Target, a HEAT repeat domain-containing protein (possibly a single domain of it): MSCATSEAALVALDQIDRDHYADRLEAVLSDDHHAARRNALISLFKLRGEDVLDDAIGLAADPSDRVRKWAAHVLGGIDDDRARTTLEGLAMSDDSDIVALTARHARSVDPDRFRRRFAGALEEGDTLLPGEDLLNRQPTL

Starting antibody Fv, heavy and light variable domains: VH: DVQLQESGPGLVKPSQSLSLTCSVTGYSKIKNIARNWIRQFPGNKLEWMGYIAYEEENKYNPSLKNRVSITRDTSKNQFFLKLNSVTAEDTARYYCTRWGIRYGYWGQGTLVTVSA VL: DIVMTQSQKFMSTSVGDRVSITCKASQNGFVLVAWYQQKPGQSPKLLIYSDTSRSTGVPDRFTGSGSGTDFTLTINNMKSEDLADYFCQQNGGRRWTFGAGTKLELK

The site was a largely helical surface of the target, rich in acidic residues. One part ran from E26 to R37 and included the loop D31, D32 and H33. A second comprised the helical stretch from D54 to A61, the following loop of D62, P63 and S64, and nearby R68. A third ran from R82 to S93 and ended in the loop residues D94 and D95. Numbering is sequential along each chain, so the antibody positions do not follow a standard scheme.

All structures and binding effects described here came from computation, and none from experiment. Each mutant carried one substitution and was compared with the current lead, meaning the best design up to that point. Initially that was the starting Fv, which could not be placed on the target with confidence.

Light F30K, in CDR-L1, was computed to be unfavorable. It exchanged an aromatic ring for a flexible, positively charged side chain. Lysine can pair with the carboxylates of an acidic target, but it offers less nonpolar surface than phenylalanine. Neither version had a reliable pose, so the result could not be traced to a particular contact.

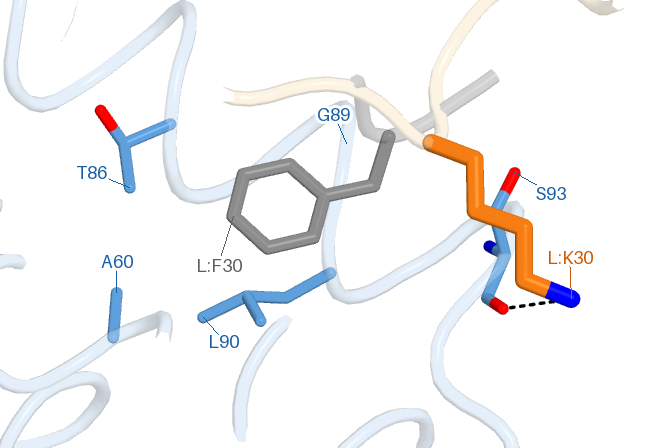
Light F30K, with the old side chain in gray, the new one in orange, and target A60, T86, G89, L90 and S93 in blue. These views use one predicted model apiece and draw its polar contacts as dashes; some don't hold up in repeat predictions, and the text doesn't count them.

Light F30L was predicted to be deleterious as well. Leucine kept the position hydrophobic while giving up the flat ring, and the placement of the Fv remained uncertain. Taken with the lysine result, this suggested that the size or shape of phenylalanine mattered, and that hydrophobicity alone was not enough.

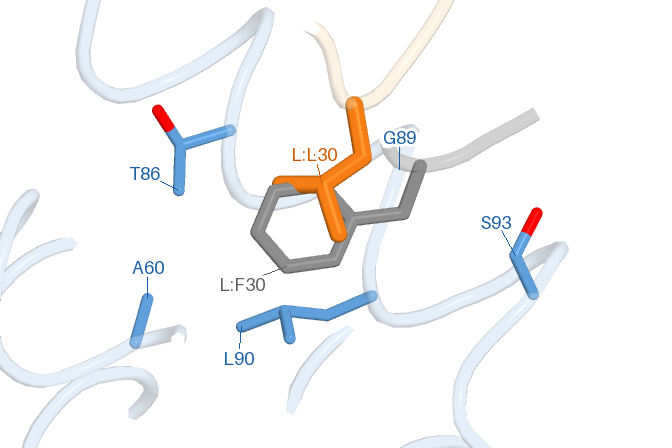
Light F30L, shown with target A60, T86, G89, L90 and S93.

With heavy E56Y, in CDR-H2, the modelled interface deteriorated. A negative charge was replaced by a large, neutral aromatic group. Removing an acid might seem helpful against an acidic protein, but local partners can matter more than net charge. Without a dependable pose on either side, the cause stayed open.

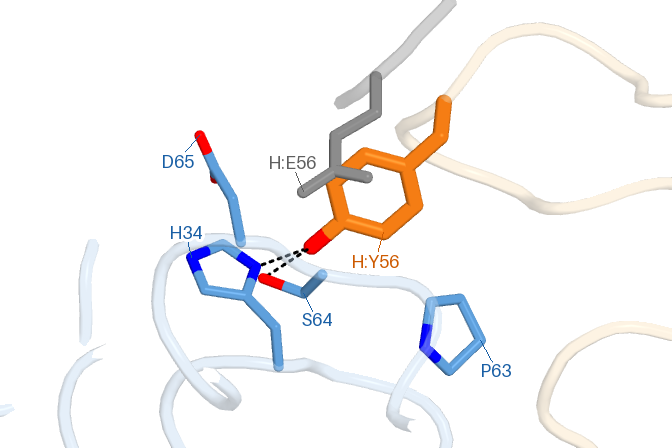
Heavy E56Y, shown with target H34, P63, S64 and D65.

Heavy W99L, in CDR-H3, was computed to be unfavorable. The bulky indole gave way to a much smaller aliphatic side chain. The complex was as unresolved afterward as before, leaving no contacts to compare.

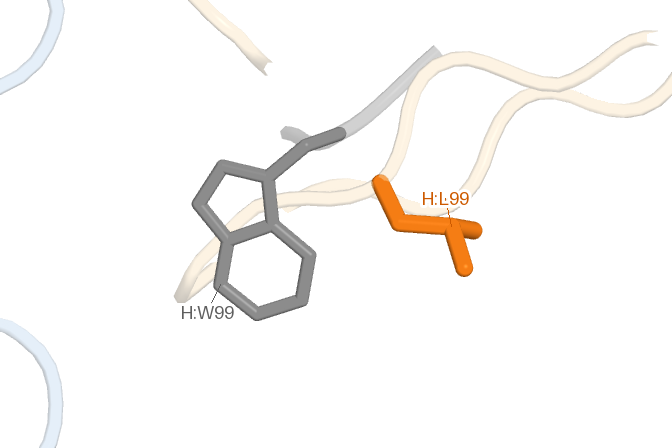
Heavy W99L, with the old binder laid onto the new pose and no target residue close enough to be drawn.

At the same position, heavy W99R was also predicted to be deleterious. Arginine is long and ends in a planar group, but it is charged and makes a poor replacement for tryptophan in nonpolar packing. It produced no trustworthy pose either, and the starting Fv remained the current lead.

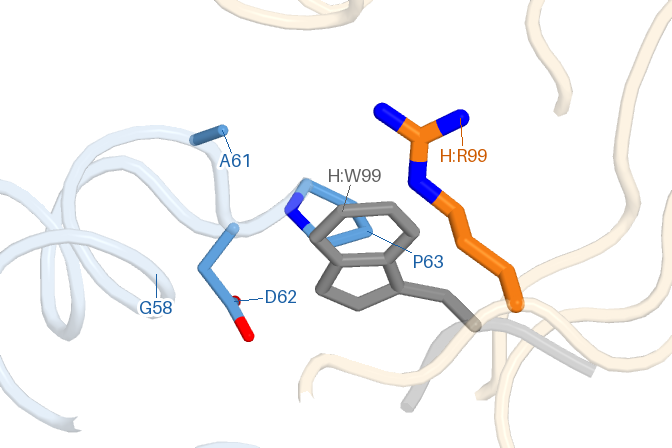
Heavy W99R, shown with target G58, A61, D62 and P63.

Heavy A34Q, in CDR-H1, was computed to be strongly favorable. The Fv now adopted a well-defined pose, in which the glutamine lay against target P63. Glutamine reaches farther than alanine, and its methylene groups can rest on a proline ring. That contact seemed too modest to account for so large a change, so the extra volume may also have helped to organize the surrounding loops. This mutant became the current lead.

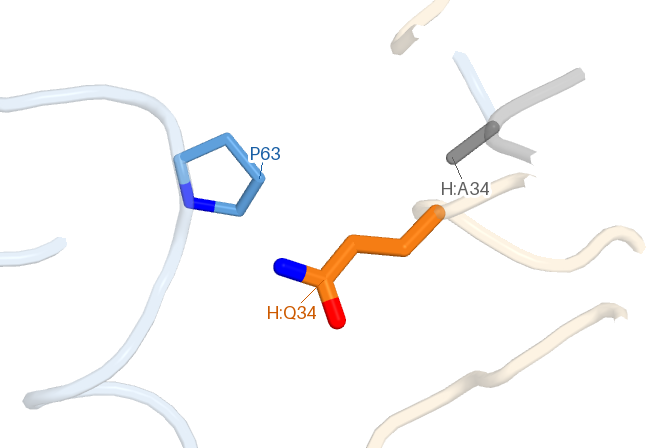
Heavy A34Q beside target P63, with the old binder laid onto the new pose.

The modelled interface deteriorated with light L32V, in CDR-L1. Leucine had made glancing contact with target I57, G58 and A61, whereas the shorter valine rested on I57 alone. Light S50 gained packing against target D54 and a hydrogen bond to its backbone. However, light R94 lost its salt bridge to target D94, and heavy R102 came close to the similarly charged target R48. A plausible reading was that the shorter side chain let the Fv settle slightly differently, at an electrostatic cost. Leucine was retained.

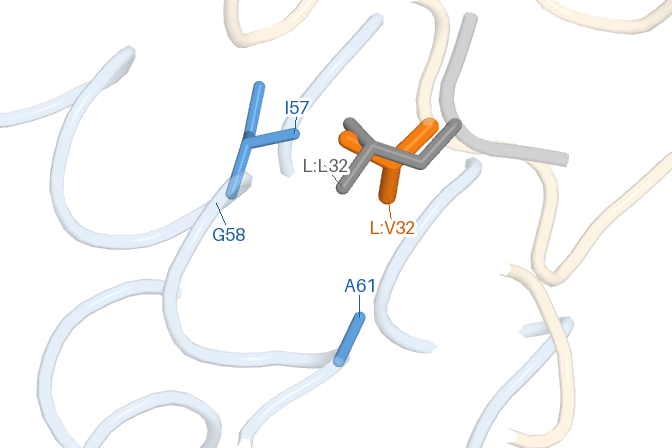
Light L32V, shown with target I57, G58 and A61.

Heavy N32S, in CDR-H1, was predicted to be beneficial. With asparagine, this position had formed a backbone-to-backbone hydrogen bond with target S30. Serine preserved it and added a hydrogen bond from its own backbone to target D32. Heavy K31 also gained a salt bridge to target D31, and heavy Y103 came to rest on target S30, although heavy I30 lost contact with target A27. Because the new bond at heavy position 32 used the main chain, the smaller side chain probably helped by letting CDR-H1 sit more snugly against the acidic loop. The current lead now carried heavy A34Q and N32S.

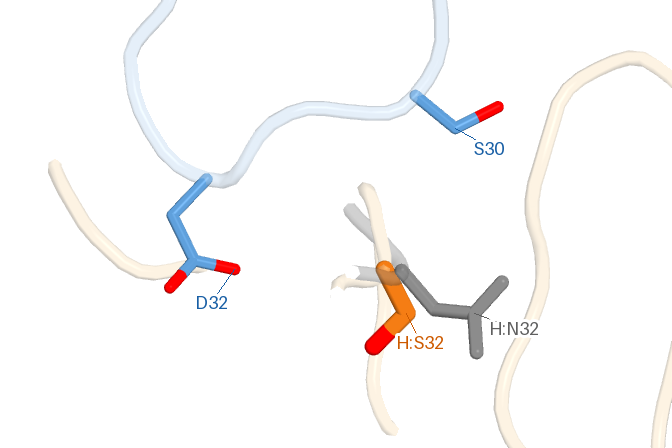
Heavy N32S, shown with target S30 and D32.

Light G92L, in CDR-L3, was computed to be unfavorable. Glycine had made no consistent contact with the target, and leucine only grazed target S93, while heavy A53 picked up contact with target P63. These additions did not explain the decline. The loop may have needed glycine's backbone freedom, or the leucine may have found too little nonpolar surface to cover. Glycine stayed.

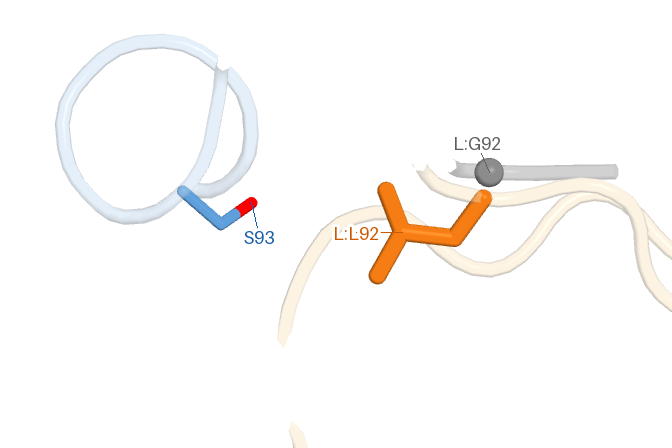
Light G92L, shown with target S93.

With heavy R102W, in CDR-H3, the modelled interface deteriorated sharply. The arginine had lain against target E26 and formed salt bridges with both E26 and D55, despite having the positive target R48 nearby. With tryptophan, the Fv no longer had a credible pose. An indole offers plenty of surface but cannot balance carboxylate charges, so the arginine appeared to be an electrostatic anchor, worth more than any relief from repulsion by R48.

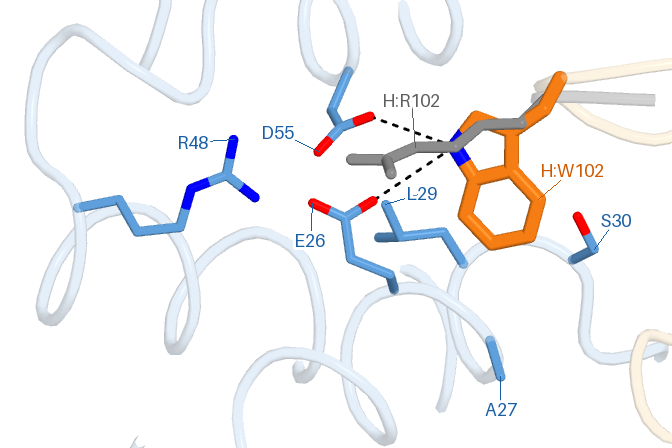
Heavy R102W, shown with target E26, A27, L29, S30, R48 and D55.

Heavy Y54H, in CDR-H2, was predicted to be neutral. Tyrosine had covered target D32 and H33, while the smaller histidine ring kept only the D32 contact. Elsewhere, light S50 gained a hydrogen bond to the backbone of target D54. Either the changes offset each other or the contact with H33 contributed little. With no clear advantage for histidine, the current lead kept tyrosine.

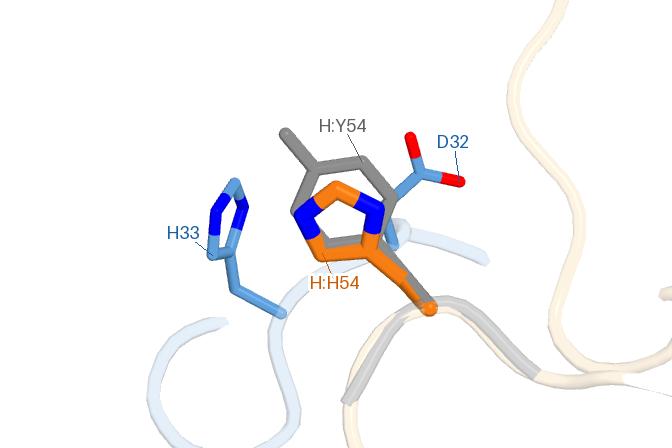
Heavy Y54H, shown with target D32 and H33.

Heavy W99I was computed to be strongly unfavorable. In the current lead, the tryptophan merely brushed target G58, yet replacing it with isoleucine left the whole pose uncertain. So light a contact could hardly explain that. Since leucine and arginine had also fared worse here in the starting background, the indole more likely had a structural role, perhaps supporting CDR-H3 or the junction between the heavy and light domains.

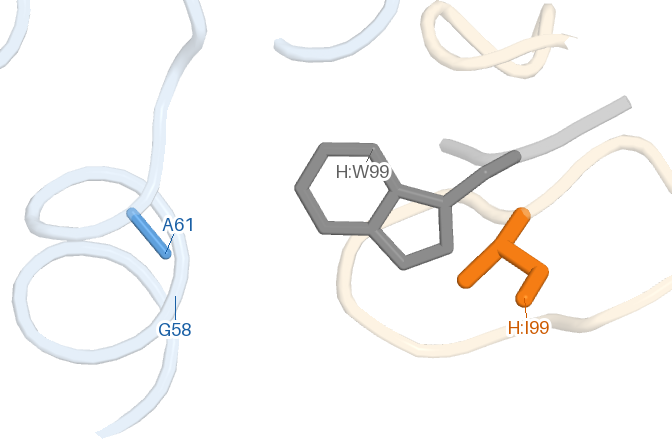
Heavy W99I, shown with target G58 and A61.

The modelled interface improved with light G93N, in CDR-L3. Neither glycine nor asparagine made a persistent contact with the target. Light F30 gained packing against target I57, but heavy Q34 lost its contact with target P63, heavy K59 lost a salt bridge to target D95, and heavy E56 moved near the similarly charged target D62. This mixed set of changes did not account for the gain. Asparagine may have steadied the loop, since it tolerates many of the turn conformations available to glycine while being less flexible. The substitution joined heavy A34Q and N32S in the current lead.

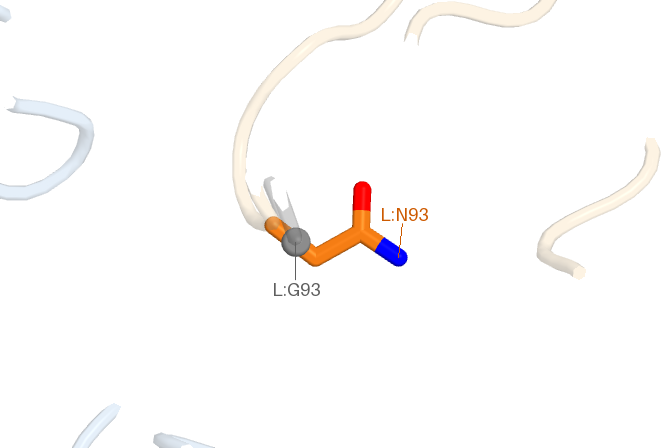
Light G93N, with no target residue close enough to be drawn.

Heavy I101L, in CDR-H3, was predicted to be neutral. Both isomers nestled against target L29, D55, G58 and L59. The hydrogen bond from this position's backbone to target S30 disappeared, as did the packing of heavy K31 on target D32, while heavy Q34 regained contact with target P63. The mostly nonpolar patch seemed to accept an aliphatic side chain of this size with either branching pattern. Isoleucine was kept.

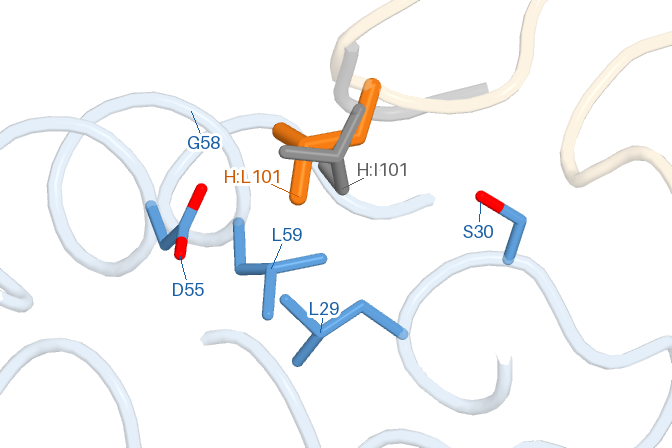
Heavy I101L, shown with target L29, S30, D55, G58 and L59.

Heavy R35G, in CDR-H1, was predicted to be severely deleterious. Arginine had formed a salt bridge with target D32, and glycine had no stable contact with the target. The losses spread along the loop: heavy K31 no longer lay against target D32, the backbone of heavy S32 lost its hydrogen bond to that aspartate, and heavy I33 left target P63. The arginine therefore seemed to hold much of CDR-H1 in place, although the flexibility introduced by glycine could have contributed too.

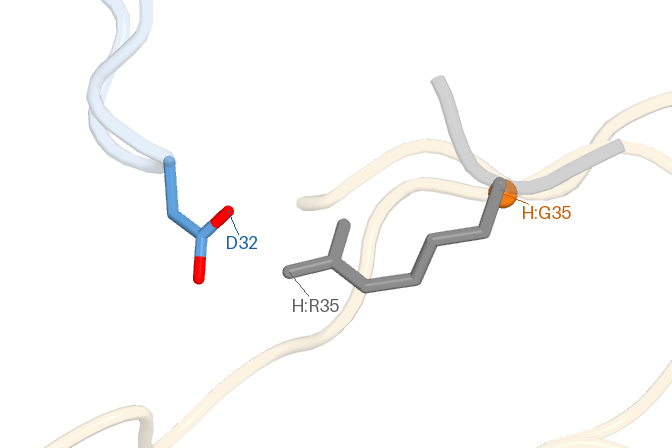
Heavy R35G, shown with target D32.

The best design overall combined heavy N32S, heavy A34Q and light G93N. It had a confidently modelled interface and was computed to be far more favorable than the starting Fv.

Final sequence: VH: DVQLQESGPGLVKPSQSLSLTCSVTGYSKIKSIQRNWIRQFPGNKLEWMGYIAYEEENKYNPSLKNRVSITRDTSKNQFFLKLNSVTAEDTARYYCTRWGIRYGYWGQGTLVTVSA VL: DIVMTQSQKFMSTSVGDRVSITCKASQNGFVLVAWYQQKPGQSPKLLIYSDTSRSTGVPDRFTGSGSGTDFTLTINNMKSEDLADYFCQQNGNRRWTFGAGTKLELK

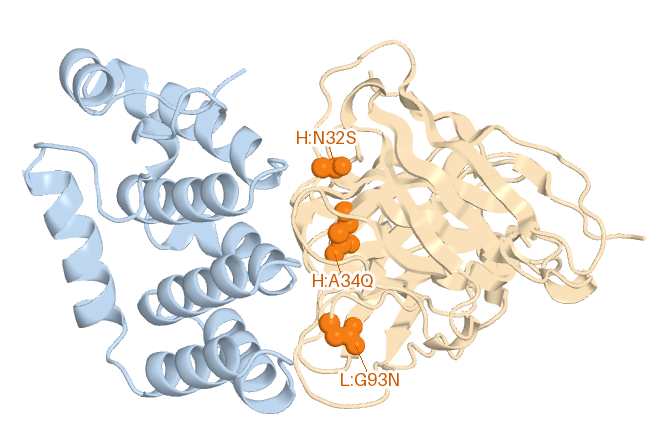
The whole final complex, with the target in pale blue, the binder in pale orange, and the side chains that differ from the start as orange spheres.

For this target, the predictions favored positive side chains placed at specific acidic groups. The clearest cases were heavy R102 against target E26 and D55, and heavy R35 against target D32. In the final model, heavy K31 also paired with target D31, and light R94 with target D94 and D95, though neither was varied. Heavy E56 paired with target R37, which offered a possible reason why glutamate had been preferred to tyrosine.

Nonpolar surfaces called for well-fitted hydrophobic residues. Isoleucine or leucine at heavy 101 suited the patch around target L29, G58 and L59. Phenylalanine at light 30 spread across target I57, A60, A61, T86, G89 and L90, with light L32 alongside on target I57 and G58. Heavy I33 and Y51 covered target P63, and either tyrosine or histidine served at heavy 54 against target D32.

The predictions also favored residues that probably shaped the loops: a small serine at heavy 32, glutamine at heavy 34, tryptophan at heavy 99, glycine at light 92 and asparagine at light 93. They argued against removing either anchoring arginine, replacing light F30 with lysine or leucine, shortening light L32, adding bulk at light 92, or treating heavy W99 as dispensable because it made so little contact with the target.